# Nanobody swaps against a LuxR family regulator

Our target was a LuxR family regulatory protein from Haloarchaeobius: MPATTPFSASRVADVACDRGVDSDRLADALATIHADLAEGGDAVKRHYDDEYDQPWHATEDGLATVLFIGTDVWTQLGERLDLPAELRDAAMAVHAAFARDVMDESVPGSEPLVLPSSRVASLVRAGLSLRQAQVQVLRNEGRSQRAIADALGLDVGTVKTHAYRIDRKVDEARALLAAVDDGED

Our starting nanobody, numbered sequentially, was: QVQLQESGGGLVQAGGSLRLSCAASGRTNRISNMGWFRQAPGKEREFVAAINLIFGLTNYADSVKGRFTISRDNAKNTVYLQMNSLKPEDTAVYYCAASESLDPDAEYDYWGQGTQVTVSS

Computed backbone of the complex, before any changes:
Amino acid sequence: MPATTPFSASRVADVACDRGVDSDRLADALATIHADLAEGGDAVKRHYDDEYDQPWHATEDGLATVLFIGTDVWTQLGERLDLPAELRDAAMAVHAAFARDVMDESVPGSEPLVLPSSRVASLVRAGLSLRQAQVQVLRNEGRSQRAIADALGLDVGTVKTHAYRIDRKVDEARALLAAVDDGED
Amino acid sequence: QVQLQESGGGLVQAGGSLRLSCAASGRTNRISNMGWFRQAPGKEREFVAAINLIFGLTNYADSVKGRFTISRDNAKNTVYLQMNSLKPEDTAVYYCAASESLDPDAEYDYWGQGTQVTVSS
């Protein structure tokens, strides 16, 4: 199963081992958190851009953002998603390790949170699946299907299937808009 | 199953203040947004304010910005609406609403019974 999070399988396995949790359960928790944040991520990031002067970092592939948030946010996410405390804490450690790899600094009294980028989140909000949104962000950057496949750890055929489904959804949206406009004549 | 119970409504003079409370009970762990809507007689229900319970992010209708403040107490599963500088046009039934979506603009799944706020001249 290809991962929809930016975290490497080796990173997840290392943290799971260090904390005595099942690696597959940790991977599932990380994916659940990331997908949940995709549904509201652009509103969250927009609020942090407008209301807070805190560091943030977009990943190079444009698919994720690192924010620094209060420890209580992780508690609330764990409760919202019914995550056992040990899995929540292991997920926090994966996010922290990722943030250390991409940033040399931290915000005292806060924890890093890695969430889908606002571009990914806005496409999910518009009706794409998380994976489709990731494919579409990379397509918008002009990457070939092979480059997208390599970036996401997918085969090219899977990328082609996602591209087809995205284009079908776009065609359906255009048809709906046209039908509504014709009714207004 | 989530139940919402409003309290704190009443009669107040223009320029006065009220504080509304909304307590959520039942299976509340999936609730991520709570907010307030109001409906004046003969008008459609309108958005007033909302707060994201995970991140603490707030949003207000333009008509209440600077006068109303929404806040939360997650330990009590309760949100509050502090309403200051009240005007007669704030007169309405105020409804608490809650959503499982992290998106504050998503439709709200759960609704309270409403509490009357009346602002006299």

Every structure and binding outcome here was predicted by computer, and none was measured in the lab.

## I to A at position 54

With I to A installed at position 54, in CDR2, the binder was predicted to be far inferior to the start. I54 had rested against the target's Q76, L77 and R80, whereas the alanine version found no reliable placement. A lone methyl group was probably too small to cover that stretch of helix.

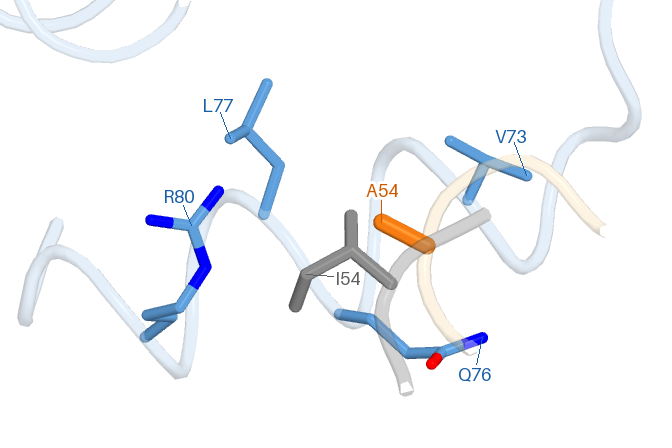
I to A at position 54 beside target V73, Q76, L77 and R80, with the old side chain gray, the new one orange and target residues blue. The close-ups each come from a single predicted structure, whose polar contacts are dashed; some don't hold up in repeat predictions, and the text doesn't count them.

## L to P at 53, E to W at 100, A to G at 106

Following L to P at position 53, E to W at 100 and A to G at 106, predicted binding was greatly reduced. L53 in CDR2 had grazed the target's Q76. In CDR3, E100 had hydrogen-bonded through its backbone to target R80, while A106 had no stable partner. The model could not place this candidate confidently, and we could not single out one swap.

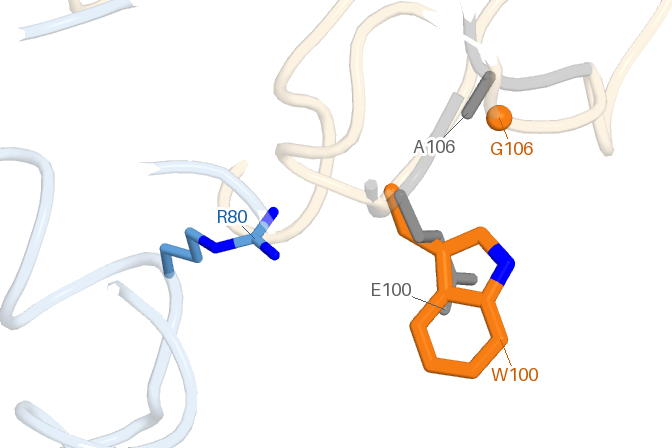
E to W at position 100 and A to G at 106, with target R80.

## R to K at 30, F to L at 55

Swapping R to K at position 30 and F to L at 55 left the predicted hold far looser. R30 in CDR1 had hydrogen-bonded with the target's R80, and F55 in CDR2 had nestled among target V44, Y48, V73 and L113. No dependable binding arrangement emerged. Lysine kept the charge, so I suspected the lost aromatic ring, though the swaps were not separated.

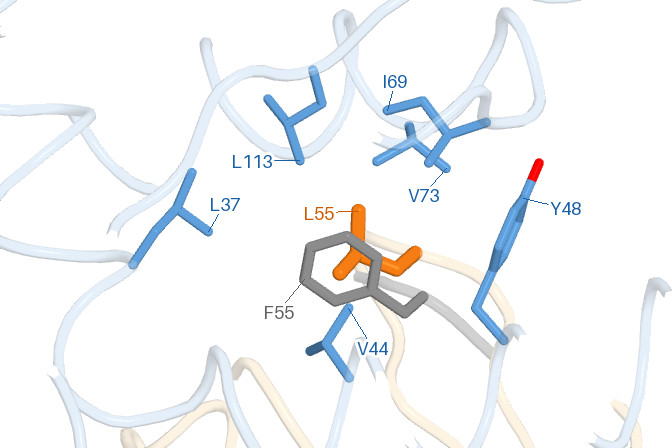
F to L at position 55, with target L37, V44, Y48, I69, V73 and L113.

## N to R at 29, F to V at 55, L to F at 57

After N to R at position 29, F to V at 55 and L to F at 57, the binder was expected to bind far more loosely. N29 had hydrogen-bonded to the target's D82 and E79 backbone, and L57 had leaned on target V44 and H47. Placement was again uncertain. Shrinking F55 was a plausible cause, but only one of three.

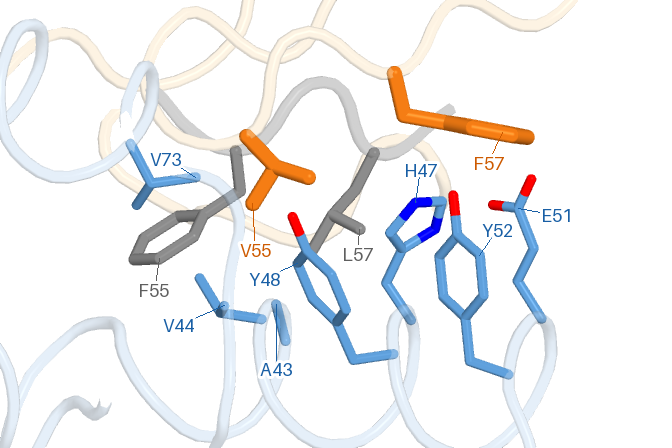
F to V at position 55 and L to F at 57, with target V44, H47, Y48 and V73 among the residues drawn.

## T to L at position 58

The form with T to L at position 58 performed better than the start in the prediction, and became the best design so far. Local contacts did not explain this: threonine had brushed the target's H47, and leucine merely brushed E51.

Elsewhere, the binder's P104 and D105 engaged target H47, and its K76 met target Q76. Meanwhile, its R27 lost a salt bridge to D82, and its N29 lost the bond to E79. The binder may have settled a little differently.

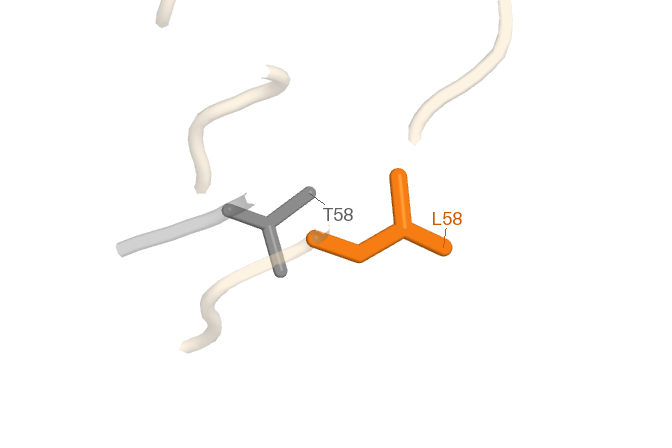
T to L at position 58, with no target residue near enough to draw.

## F to Y at position 55

Changing F to Y at position 55 produced far looser predicted binding than the best design so far. Tyrosine kept the target's V44 and V73 and reached L37, but lost Y48, I69 and L113. The binder's D103 gained a salt bridge to target R125, evidently without compensating. This greasy pocket probably had little room, or no partner, for a hydroxyl.

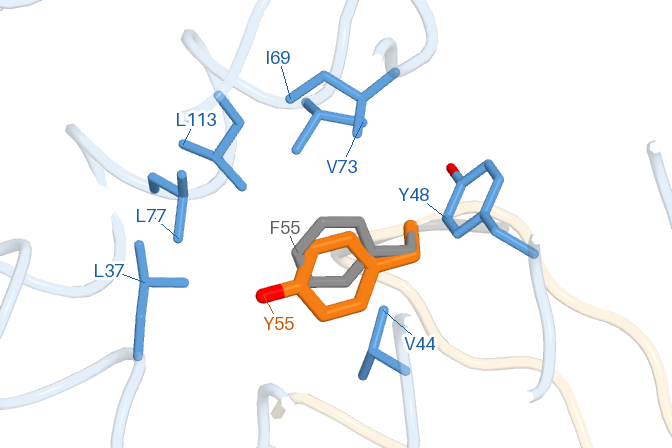
F to Y at position 55, with target L37, V44, Y48, I69, V73, L77 and L113.

## L to P at 53, D to S at 103

With L to P at position 53 and D to S at 103, the model predicted a far inferior binder. Proline still grazed the target's Q76, while position 103 traded contact with target A43 for light touches on E39, G40 and R125. The binder's P104 and D105 both let go of target H47. Proline may have strained CDR2, but it was never tested alone.

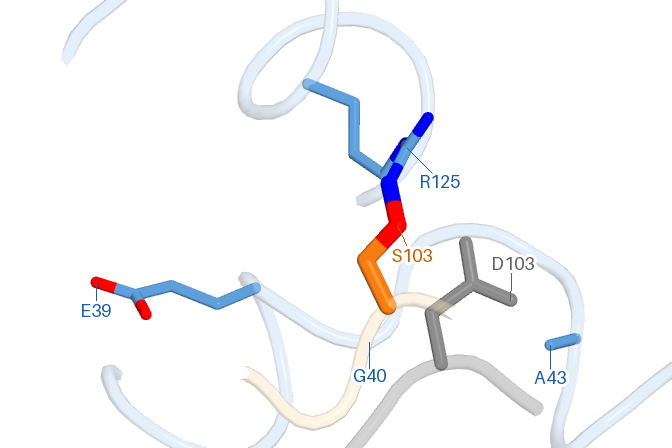
D to S at position 103, with target E39, G40, A43 and R125.

## D to S at 103, D to N at 105

Following D to S at position 103 and D to N at 105, computed binding fell sharply. Serine lay against the target's E39 instead of A43. Where D105 had hydrogen-bonded to target H47, asparagine only skimmed R125, and the binder's P104 left H47 too. Removing two negative charges may have unseated CDR3.

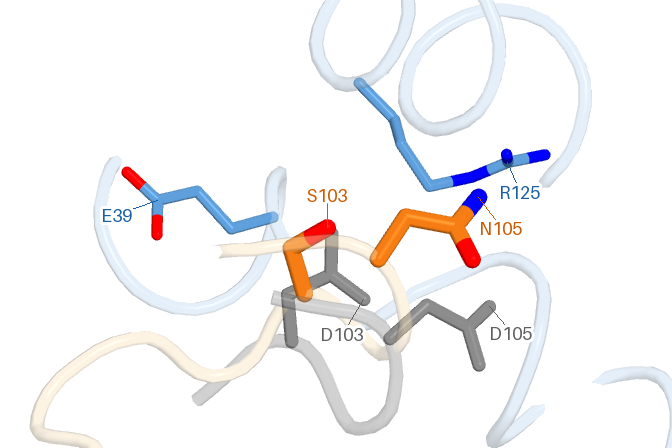
D to S at position 103 and D to N at 105, with target E39 and R125 and the old binder laid onto the new pose.

## L to I at position 102

Swapping L to I at position 102 left the predicted hold about as it was, so we kept leucine. Both residues touched the target's D36 and R80, with isoleucine exchanging L37 for E39. This CDR3 site seemed to accept either branching pattern.

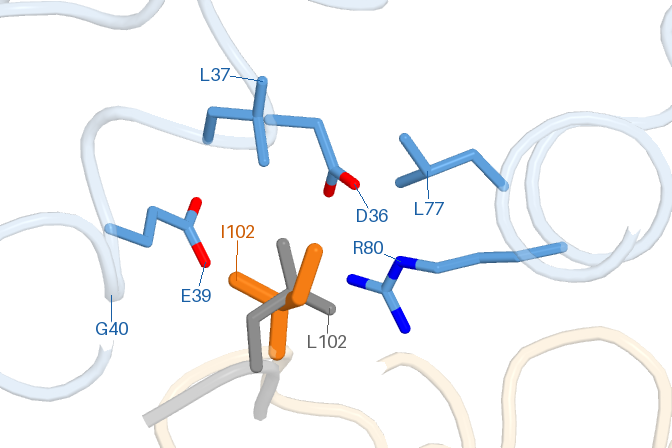
L to I at position 102, with target D36, L37, E39, G40, L77 and R80.

## I to V at position 54

After I to V at position 54, the binder was expected to bind much as before, and isoleucine stayed. Valine lost the target's R80 but kept Q76 and L77. Unlike alanine, it apparently retained enough branched bulk.

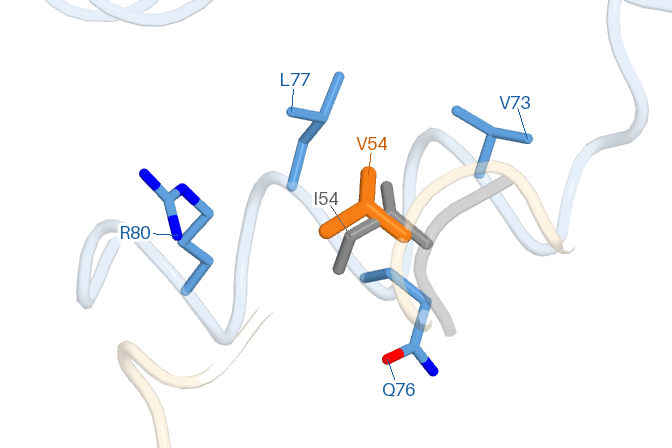
I to V at position 54, with target V73, Q76, L77 and R80.

## F to Y at 55, N to D at 59

The form with F to Y at position 55 and N to D at 59 was predicted to perform far worse than the best design so far. Tyrosine held only the target's V44 and V73, and aspartate lost the faint contact N59 had made with target H47. Tyrosine had been costly alone, so it probably sufficed to explain this.

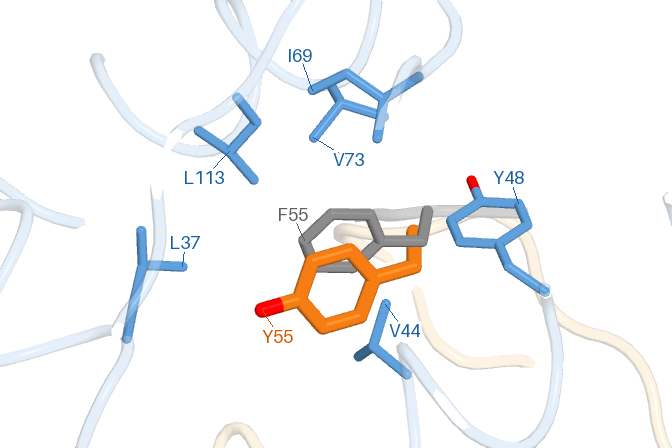
F to Y at position 55, with target L37, V44, Y48, I69, V73 and L113.

## S to A at 32, E to D at 100, D to S at 103

Together, S to A at position 32, E to D at 100 and D to S at 103 produced tighter predicted binding, and we carried all three forward. Alanine gave up a hydrogen bond to the target's R80, D100 preserved its backbone bond there, and S103 lightly touched target E39, G40 and A43.

The binder's R30 gained a salt bridge to target D36, and its N29 bonded to the R80 backbone. No single swap earned the credit, but serine at 103 was evidently compatible with improvement, which cast suspicion on its earlier partners.

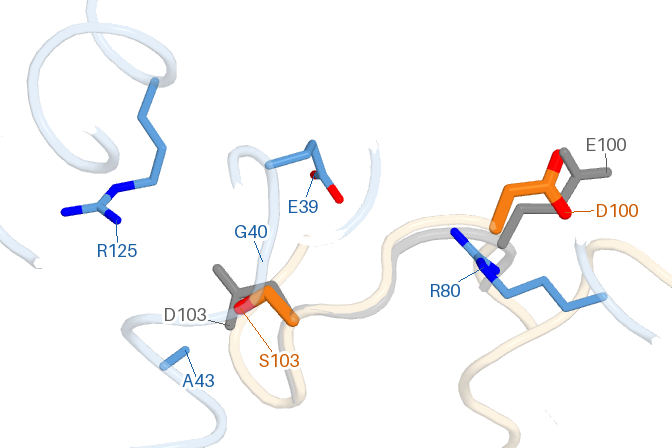
D to S at position 103 and E to D at 100, with target E39, G40, A43, R80 and R125.

## R to P at 30, D to T at 100

With R to P at position 30 and D to T at 100, the binder was predicted to be roughly equivalent, and neither swap was kept. Proline forfeited the salt bridge to the target's D36, but also removed a positive charge near target R80, perhaps an even trade. Both positions kept their backbone bonds to R80, which may have mattered more than their side chains.

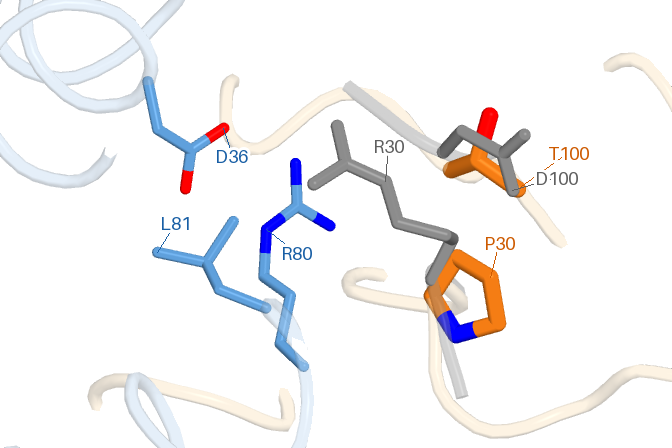
R to P at position 30 and D to T at 100, with target D36, R80 and L81.

## L to F at 57, L to I at 102

Following L to F at position 57 and L to I at 102, predicted binding was enhanced, giving a new best design so far. F57 kept the target's V44, H47 and Y48 and extended to E51 and Y52. I102 retained only target L37 and R80, while the binder's F55 gained L37 and lost Y48.

Isoleucine alone had been neutral in an earlier background, so the broader ring at 57 was the likelier contributor. Its previous appearance, in a much weaker candidate, had come with swaps at 29 and 55.

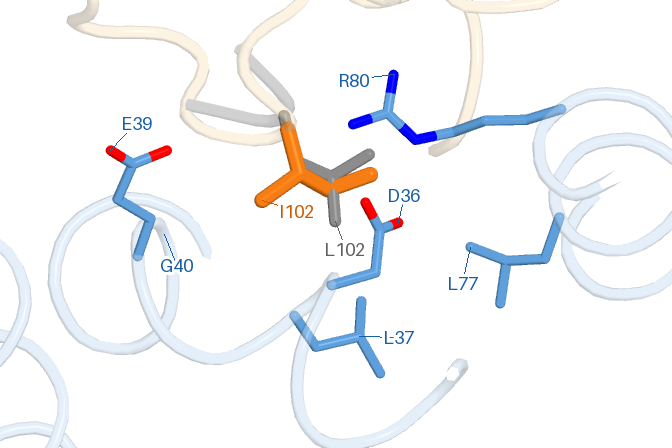
L to I at position 102, with target D36, L37, E39, G40, L77 and R80.

## R to Q at 30, F to H at 57

Swapping R to Q at position 30 and F to H at 57 left the predicted hold far looser. Glutamine kept the backbone bond to the target's R80 but lost the D36 salt bridge, and histidine touched only target H47. Since that bridge had seemed dispensable with proline, I suspected the smaller, more polar ring at 57.

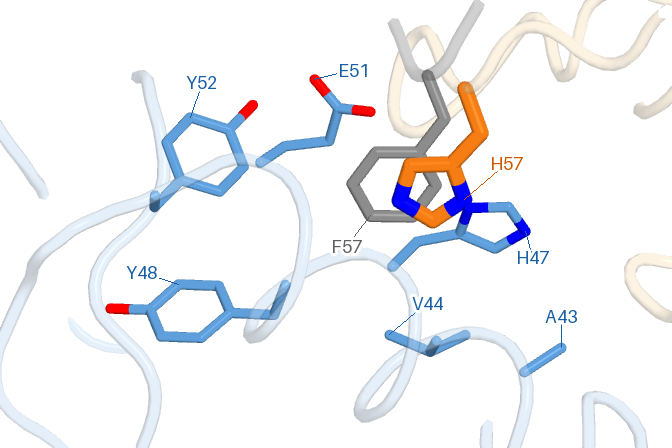
F to H at position 57, with target A43, V44, H47, Y48, E51 and Y52.

## What this target wanted

The best design overall carried S to A at 32, L to F at 57, T to L at 58, E to D at 100, L to I at 102 and D to S at 103. It was predicted to bind far better than the start, with a confidently modelled interface.

Its sequence was: QVQLQESGGGLVQAGGSLRLSCAASGRTNRIANMGWFRQAPGKEREFVAAINLIFGFLNYADSVKGRFTISRDNAKNTVYLQMNSLKPEDTAVYYCAASDSISPDAEYDYWGQGTQVTVSS

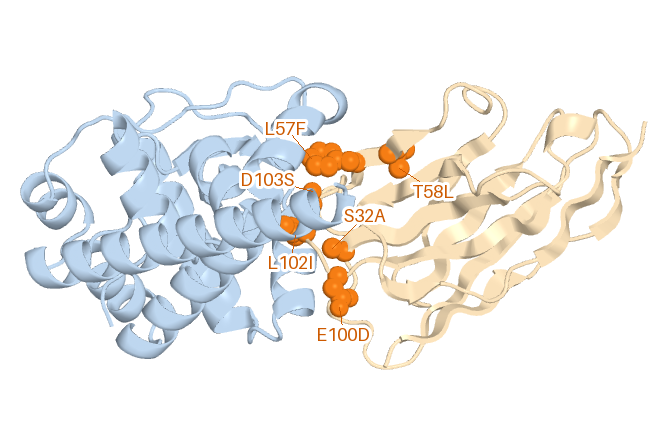
The final complex, with the target pale blue, the binder pale orange and side chains that differ from the start as orange spheres.

The predictions favored a hydrophobic CDR2. That meant isoleucine or valine at 54 against the target's Q76 and L77, phenylalanine at 55 among V44, I69, V73 and L113, and probably phenylalanine at 57 reaching Y48 and Y52. Leucine at 58 helped for reasons that remained unclear.

Around that core, the favored designs held the target's R80 through the binder's backbone at 30 and 100, with leucine or isoleucine at 102 alongside. The binder's N29 bonded to target D82, its P104 lay against H47, and its D105 paired with R46 and H47.

The clearest things to avoid were alanine at 54 and tyrosine at 55. Smaller side chains at 55, proline at 53, histidine at 57 and asparagine at 105 were also suspect, though each was tried only alongside other swaps.